Researcher: An isoleucine on a helix rich in charged residues marks the site on our target, a Pantoea type II toxin-antitoxin system Phd/YefM family antitoxin.

The target sequence: MNTVNSRAARDTWAATLDAALVEPIEVTRNGGKESVVMLSKSEFESLKRIQLEKDMDYILDRHANTFKALADR

The starting nanobody: QVQLVESGGGLVQAGGSLRLSCAVSGRTSSIAELGWFRQAPGKEREFVATILSYGDRTLYADSVKGRFTISRDTAKNMVFLQMNSLKIEDTALYYCAVNREISLSISTSPSAYDYWGQGTQVTVSS

A model of the two together, with the target as the first chain:
């Protein structure tokens, strides 16, 4: 993940936005402050969808016999 | 569960090319990363290439950059590794693997990958 400090990101804002569309970017801040991550909205939605699918897989695997019995009814 | 079946390995002369295929089946919707790893006799399994399931972003090991290309066919649930300019040191058992853990950085560690194929042998002769 590429890293840029807050001042550089501000000075090159349009380029920073374009780079974030390609891959996530970490924006660092002075004084030990927490960094911020920029990523495309489409990548963010994809990550959320994959996490939901993982959660559903876990539920289905854990309760497979119960779900199979209900589906057969 | 995810099942992976590799194919396309074989014997090839140095400088030659091979194309590996990996058929992916089962619960594929939760896959975040699809990758190729390899293991030479007496060595540890090492990273070769990875592609994201939700875009075209890829990552290659330095030893294969410019020679190998990873790609996928989403409609057929296939992952491919095009290997060009093959060298004797590319001789190994090649594994297809998937990682279901989401991350902002592509994972290159074998321990991050959940499901593995049985491997396909690539042998490069002089």
């Amino acid at each position: 993940m590429n890293t840029v400090n807050s001042r550089a990101a501000r000075d090159t804002w349009a380029a920073t936005l374009d780079a974030a569309l390609v891959e996530p970017i970490e924006v660092t801040r002075n004084g030990g402050k927490e960094s911020v991550v920029m990523l495309s909205k489409s990548e963010f939605e994809s990550l959320k969808r994959i996490q939901l699918e993982k959660d559903m897989d876990y539920i289905l695997d854990r309760h497979a016999n119960t779900f199979k019995a209900l589906a057969d009814r | 569960q995810v099942q992976l079946v590799e194919s396309g390995g074989g014997l090839v002369q140095a400088g030659g090319s091979l194309r590996l295929s990996c058929a992916v089946s089962g619960r594929t919707s939760s896959i975040a990363e699809l990758g190729w790893f390899r293991q030479a006799p007496g060595k540890e399994r090492e990273f070769v290439a990875t592609i994201l399931s939700y875009g075209d972003r890829t990552l290659y090991a330095d030893s294969v950059k410019g020679r190998f290309t990873i790609s996928r066919d989403t409609a057929k649930n296939m992952v491919f590794l095009q290997m060009n300019s093959l060298k004797i040191e590319d001789t190994a058992l090649y594994y297809c693997a998937v990682n279901r853990e989401i991350s902002l950085s592509i994972s290159t560690s074998p321990s991050a990958y959940d499901y593995w194929g049985q491997g396909t042998q690539v042998t490069v002769s002089s």

Modeller: Every structure and effect here is predicted, with no binding measurements involved. Numbering runs sequentially along each chain, not by an antibody scheme.

Researcher: Is the Ser29→Phe + Ile102→Arg candidate a stronger or weaker binder than the start?

Modeller: Predicted to be far weaker, with no reliable placement on the target. Originally, Ser29 in CDR1 touches target Glu53, and Ile102 in CDR3 rests against target Leu47 and Ile50. A charge may suit that hydrophobic patch poorly, but either change could be responsible.

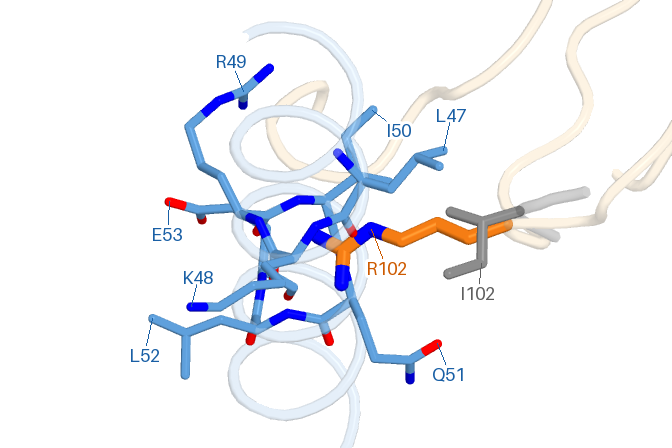
Ile102→Arg is overlaid on the earlier pose near target Leu47 through Glu53, with the old side chain gray, the new one orange and target residues blue. Throughout, dashed lines are the polar contacts of just the one model drawn; the discussion ignores those that don't recur across predictions.

Researcher: Does Ser29→Arg + Leu52→Ile make the association less stable?

Modeller: No, it is modelled as more stable, and this becomes the current lead. Arg29 keeps serine's contact with target Glu53 and adds a salt bridge to it. Binder position 52, in CDR2, makes no consistent contact before or after, so charge pairing is the likelier explanation.

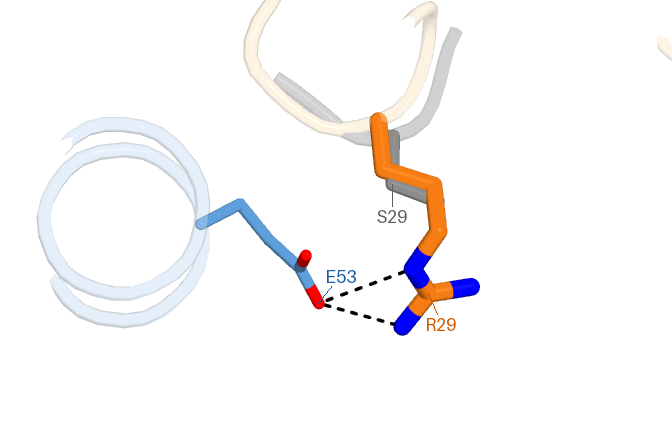
Ser29→Arg is shown beside target Glu53.

Researcher: Does Ser30→Leu + Leu104→Ile hurt or help?

Modeller: It hurts predicted binding badly. Leu30 loses serine's hydrogen bond to target Asp57 and its contact with Glu53, while Ile104 still meets target Met1, Pro24 and Val37. Other contacts shift, and binder Tyr54 loses a hydrogen bond to target Glu43. The missing hydrogen bonds may contribute.

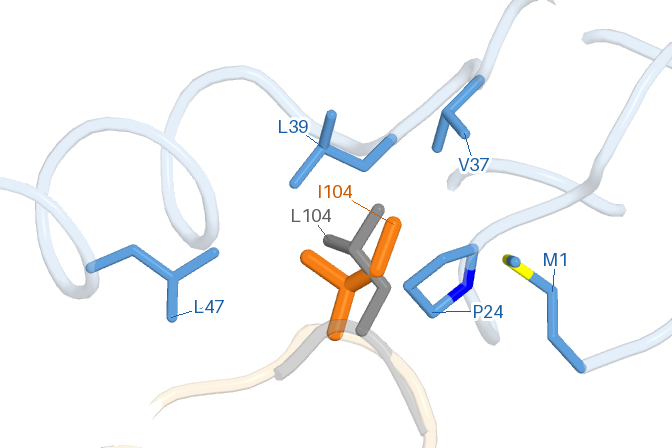
Leu104→Ile is shown with target Met1, Pro24, Val37, Leu39 and Leu47.

Researcher: Which way does affinity move with Ala32→Phe + Leu104→Phe?

Modeller: Upward in the prediction, and both changes carry forward. Ala32 only grazes target Ile50, whereas Phe32 lies against both Leu47 and Ile50. Phe104 retains target Met1, Pro24 and Val37 and also reaches Leu39 and Leu47. The larger rings plausibly cover more hydrophobic surface, though their shares of the gain are unresolved.

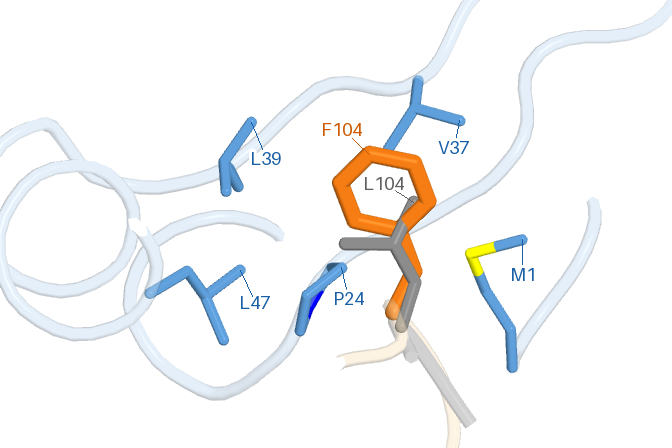
Leu104→Phe is shown among target Met1, Pro24, Val37, Leu39 and Leu47.

Researcher: True or false: the Arg57→Met candidate binds less tightly than the current lead.

Modeller: True, much less tightly by prediction, and no dependable pose emerges. Arg57 in CDR2 lies against target Glu23 and forms a salt bridge with Glu43. Methionine is long but uncharged, which suggests that length alone cannot satisfy this acidic spot.

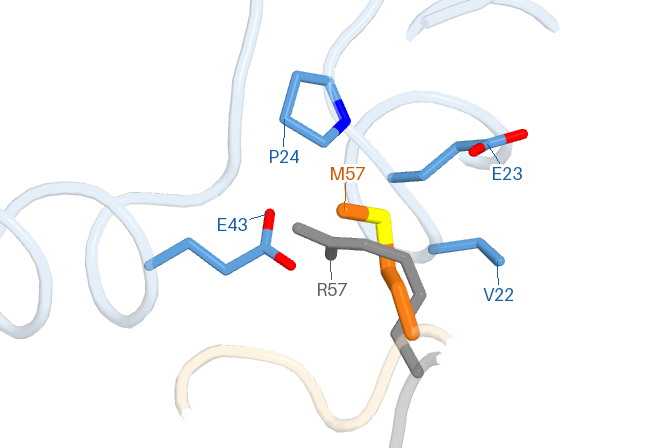
Arg57→Met is shown near target Val22, Glu23, Pro24 and Glu43.

Researcher: Is Arg57→Thr + Phe104→Pro stronger or weaker?

Modeller: Computed to be far weaker, with its placement uncertain. It removes both the arginine that pairs with target Glu43 and the ring covering the patch around target Val37. Proline may also distort CDR3.

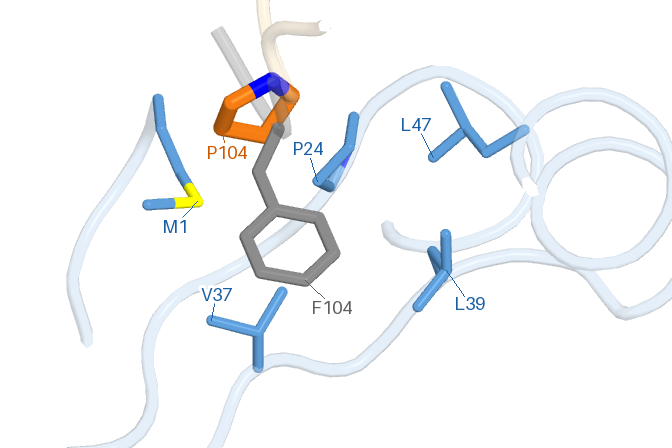
Phe104→Pro is shown with target Met1, Pro24, Val37, Leu39 and Leu47.

Researcher: Does Ile52→Leu destabilize the complex?

Modeller: No, predicted stability rises, so the original leucine returns to the current lead. It just brushes target Glu43, where isoleucine has no lasting contact, which hardly explains the gain. The result does suggest that Arg29 drives the earlier paired improvement.

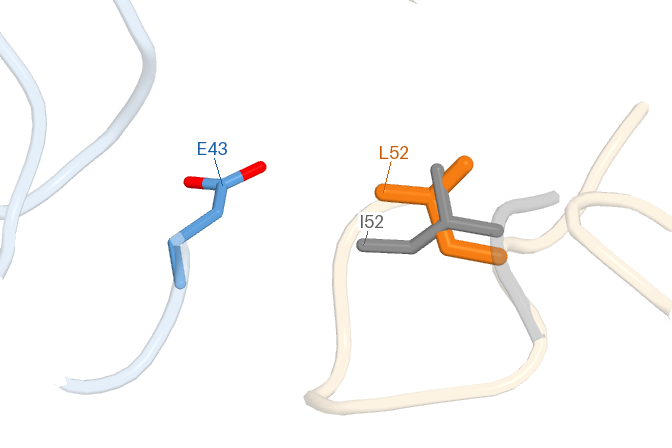
Ile52→Leu is shown near target Glu43.

Researcher: Does Arg100→Lys + Glu101→Asp help or hurt binding?

Modeller: Neither, by prediction, so the current lead stays. In CDR3, Arg100 only skims target Lys54 and Asp57, while Lys100 forms a salt bridge with Asp57. Asp101 preserves glutamate's bridge to target Lys54. Both changes conserve charge, which may be why they are tolerated.

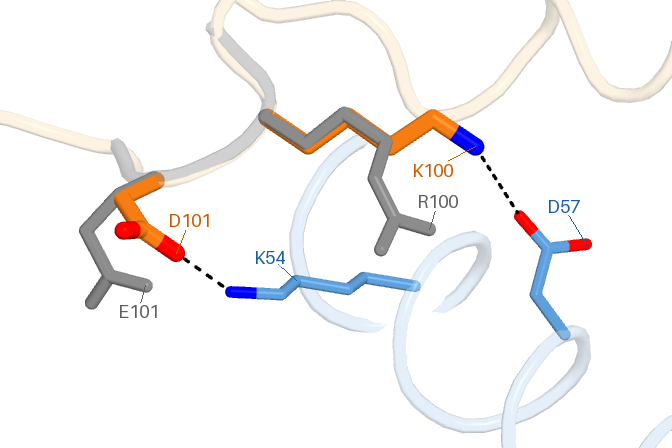
Arg100→Lys + Glu101→Asp is shown with target Lys54 and Asp57.

Researcher: Where does affinity go with Arg57→His + Phe104→Val?

Modeller: Sharply downward in the model. His57 keeps the hydrogen bond that arginine makes to the target's Val22 backbone, but loses Glu23 and the Glu43 salt bridge. Val104 falls short of target Leu39 and Leu47, and binder Ser105 loses its hydrogen bond to the target's Met1 backbone. Both changes could contribute.

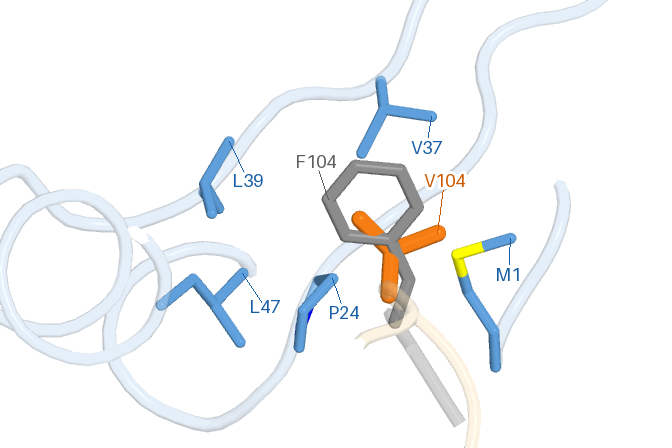
Phe104→Val is shown among target Met1, Pro24, Val37, Leu39 and Leu47.

Researcher: True or false: Ser53→Asp + Ser103→Lys loosens binding.

Modeller: True, expected binding is far looser, and the complex has no trustworthy arrangement. Binder Ser53 and Ser103 sit at the fringes of target Ile50 and Leu47, respectively. Larger, charged side chains may be hard to accommodate beside those nonpolar residues.

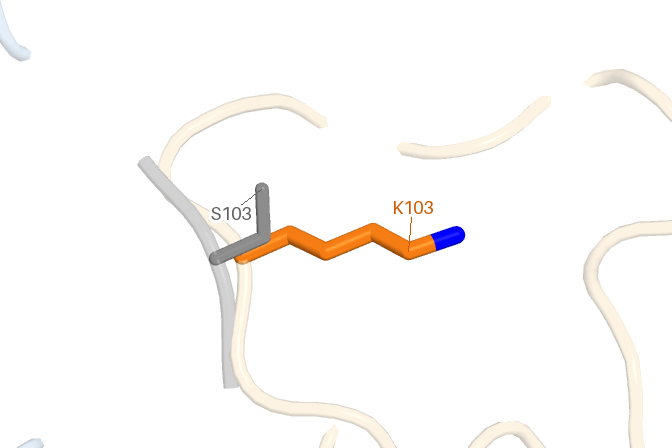
Ser103→Lys is shown with no target residue close enough to draw.

Researcher: Is Arg100→Lys alone stronger or weaker than the current lead?

Modeller: Neither; it is predicted to be about on par and is not kept. Lysine again replaces glancing contacts with a salt bridge to target Asp57, so an added bridge need not bring a gain.

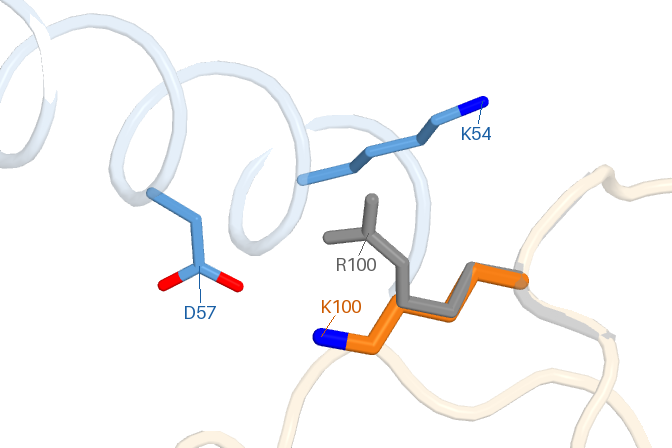
Arg100→Lys is shown beside target Lys54 and Asp57.

Researcher: Does Ile31→Met + Arg57→Thr make the association less stable?

Modeller: Yes, far less stable as modelled. Binder position 31 grazes target Ile50 either way. Thr57, however, gives up arginine's contacts with target Val22, Glu23 and Glu43, and binder Arg27 slips off target Leu60. Losing Arg57 is the likelier cause, given the result with Met57.

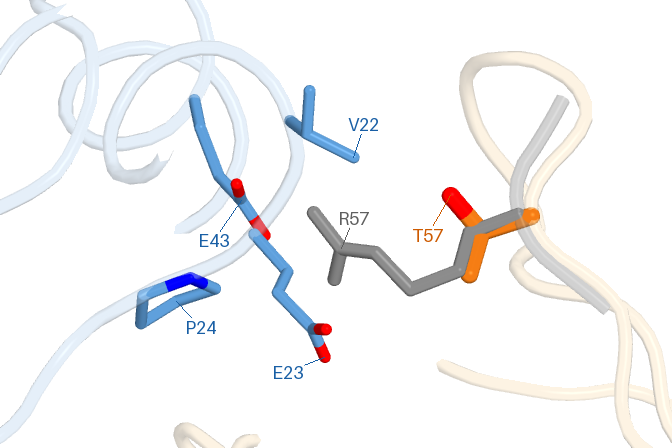
Arg57→Thr is shown near target Val22, Glu23, Pro24 and Glu43.

Researcher: Say whether Arg29→Ser + Phe32→Val hurts or helps.

Modeller: It greatly hurts computed binding. Ser29 still touches target Glu53 but cannot form the salt bridge, and Val32 loses target Leu47 and scarcely reaches Ile50. Binder Ile102 trades target Leu47 for Gln51, and binder Arg100 gains a backbone hydrogen bond to target Lys54, apparently too little to compensate.

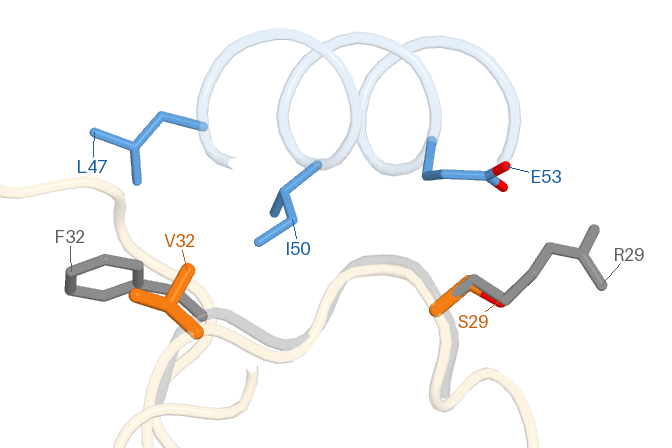
Arg29→Ser + Phe32→Val is shown with target Leu47, Ile50 and Glu53.

Researcher: Which direction does affinity take with Phe32→Leu?

Modeller: Downward, the prediction says. Leucine only brushes target Leu47 and Ile50, where phenylalanine sits snugly, although binder Ile102 picks up target Gln51. This change stands alone, suggesting that position 32 needs the ring's size or shape as well as hydrophobicity.

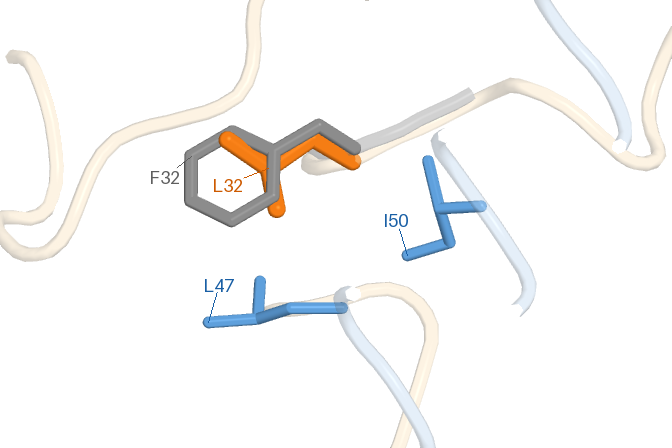
Phe32→Leu is shown beside target Leu47 and Ile50.

Researcher: True or false: the Arg27→Glu + Tyr54→Thr candidate binds less tightly.

Modeller: True, predicted binding is far weaker, with no credible pose. Arg27 touches target Leu60 and forms salt bridges with Asp57 and Asp61, which would probably repel glutamate. Tyr54 hydrogen-bonds to target Glu43 and spans Ser46, Leu47 and Ile50, a reach threonine lacks. The two effects cannot be separated.

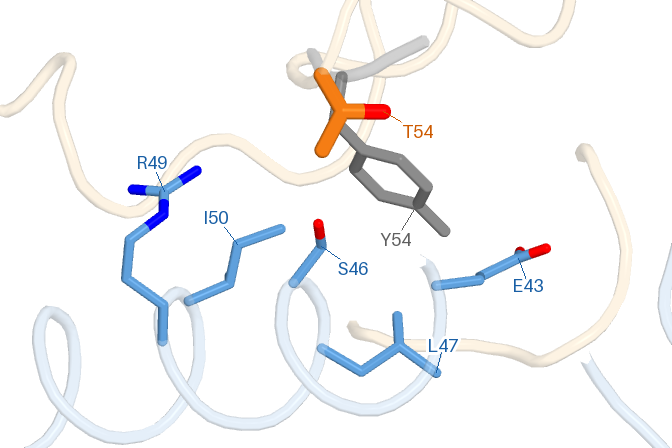
Tyr54→Thr is shown with target Glu43, Ser46, Leu47, Arg49 and Ile50.

Researcher: Is the Glu33→Ala candidate stronger or weaker?

Modeller: Neither; modelled binding is roughly equal, and the current lead stays. Neither side chain holds a contact with the target, which probably explains the indifference.

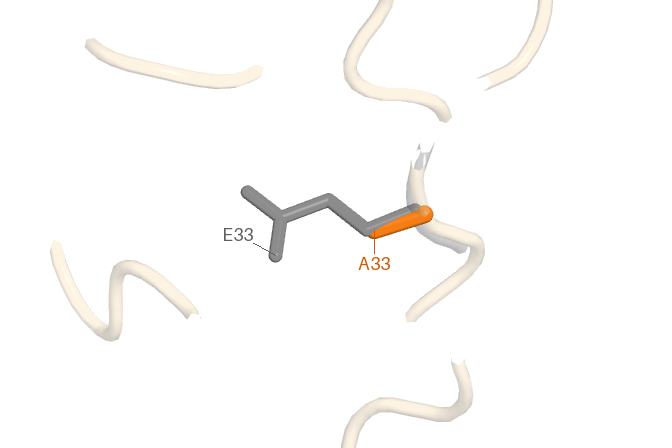
Glu33→Ala is shown with no target residue near enough to draw.

Researcher: Which design comes out best overall?

Modeller: The one carrying Ser29→Arg + Ala32→Phe + Leu104→Phe. It is predicted to bind far better than the start, with a confidently modelled interface.

Its sequence: QVQLVESGGGLVQAGGSLRLSCAVSGRTRSIFELGWFRQAPGKEREFVATILSYGDRTLYADSVKGRFTISRDTAKNMVFLQMNSLKIEDTALYYCAVNREISFSISTSPSAYDYWGQGTQVTVSS

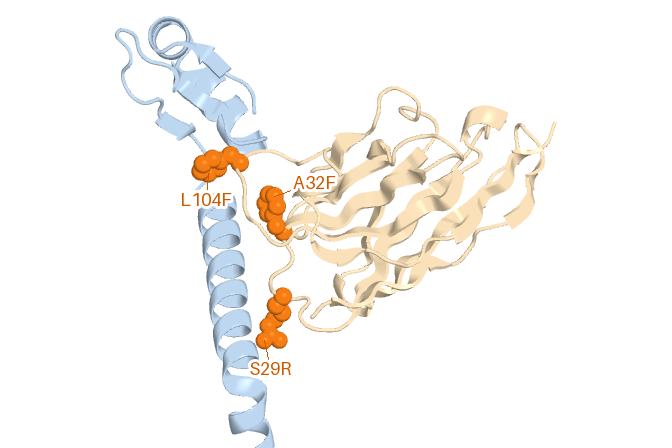
The final complex is shown with the target pale blue, the binder pale orange and side chains that differ from the start as orange spheres.

Researcher: What does this target want from a binder?

Modeller: The predictions favor a bulky hydrophobic center bordered by complementary charges. Binder Phe32, Tyr54 and Ile102 cover target Leu47 and Ile50, while binder Phe104 extends the cover to target Met1, Pro24, Val37 and Leu39.

Around them, binder Arg57 pairs with target Glu43, Arg29 with target Glu53, Arg27 with target Asp57 and Asp61, and Glu101 with target Lys54. The binder's small, polar Ser30 hydrogen-bonds to target Asp57. Single changes support binder Arg57, Phe32 and Leu52 most directly; the others rest on contacts and paired changes.

Conservative swaps at binder positions 100 and 101, or alanine at 33, appear neutral. The predictions argue against replacing Arg57, shrinking the aromatics, reversing the charge at position 27, or putting new charges beside the hydrophobic center.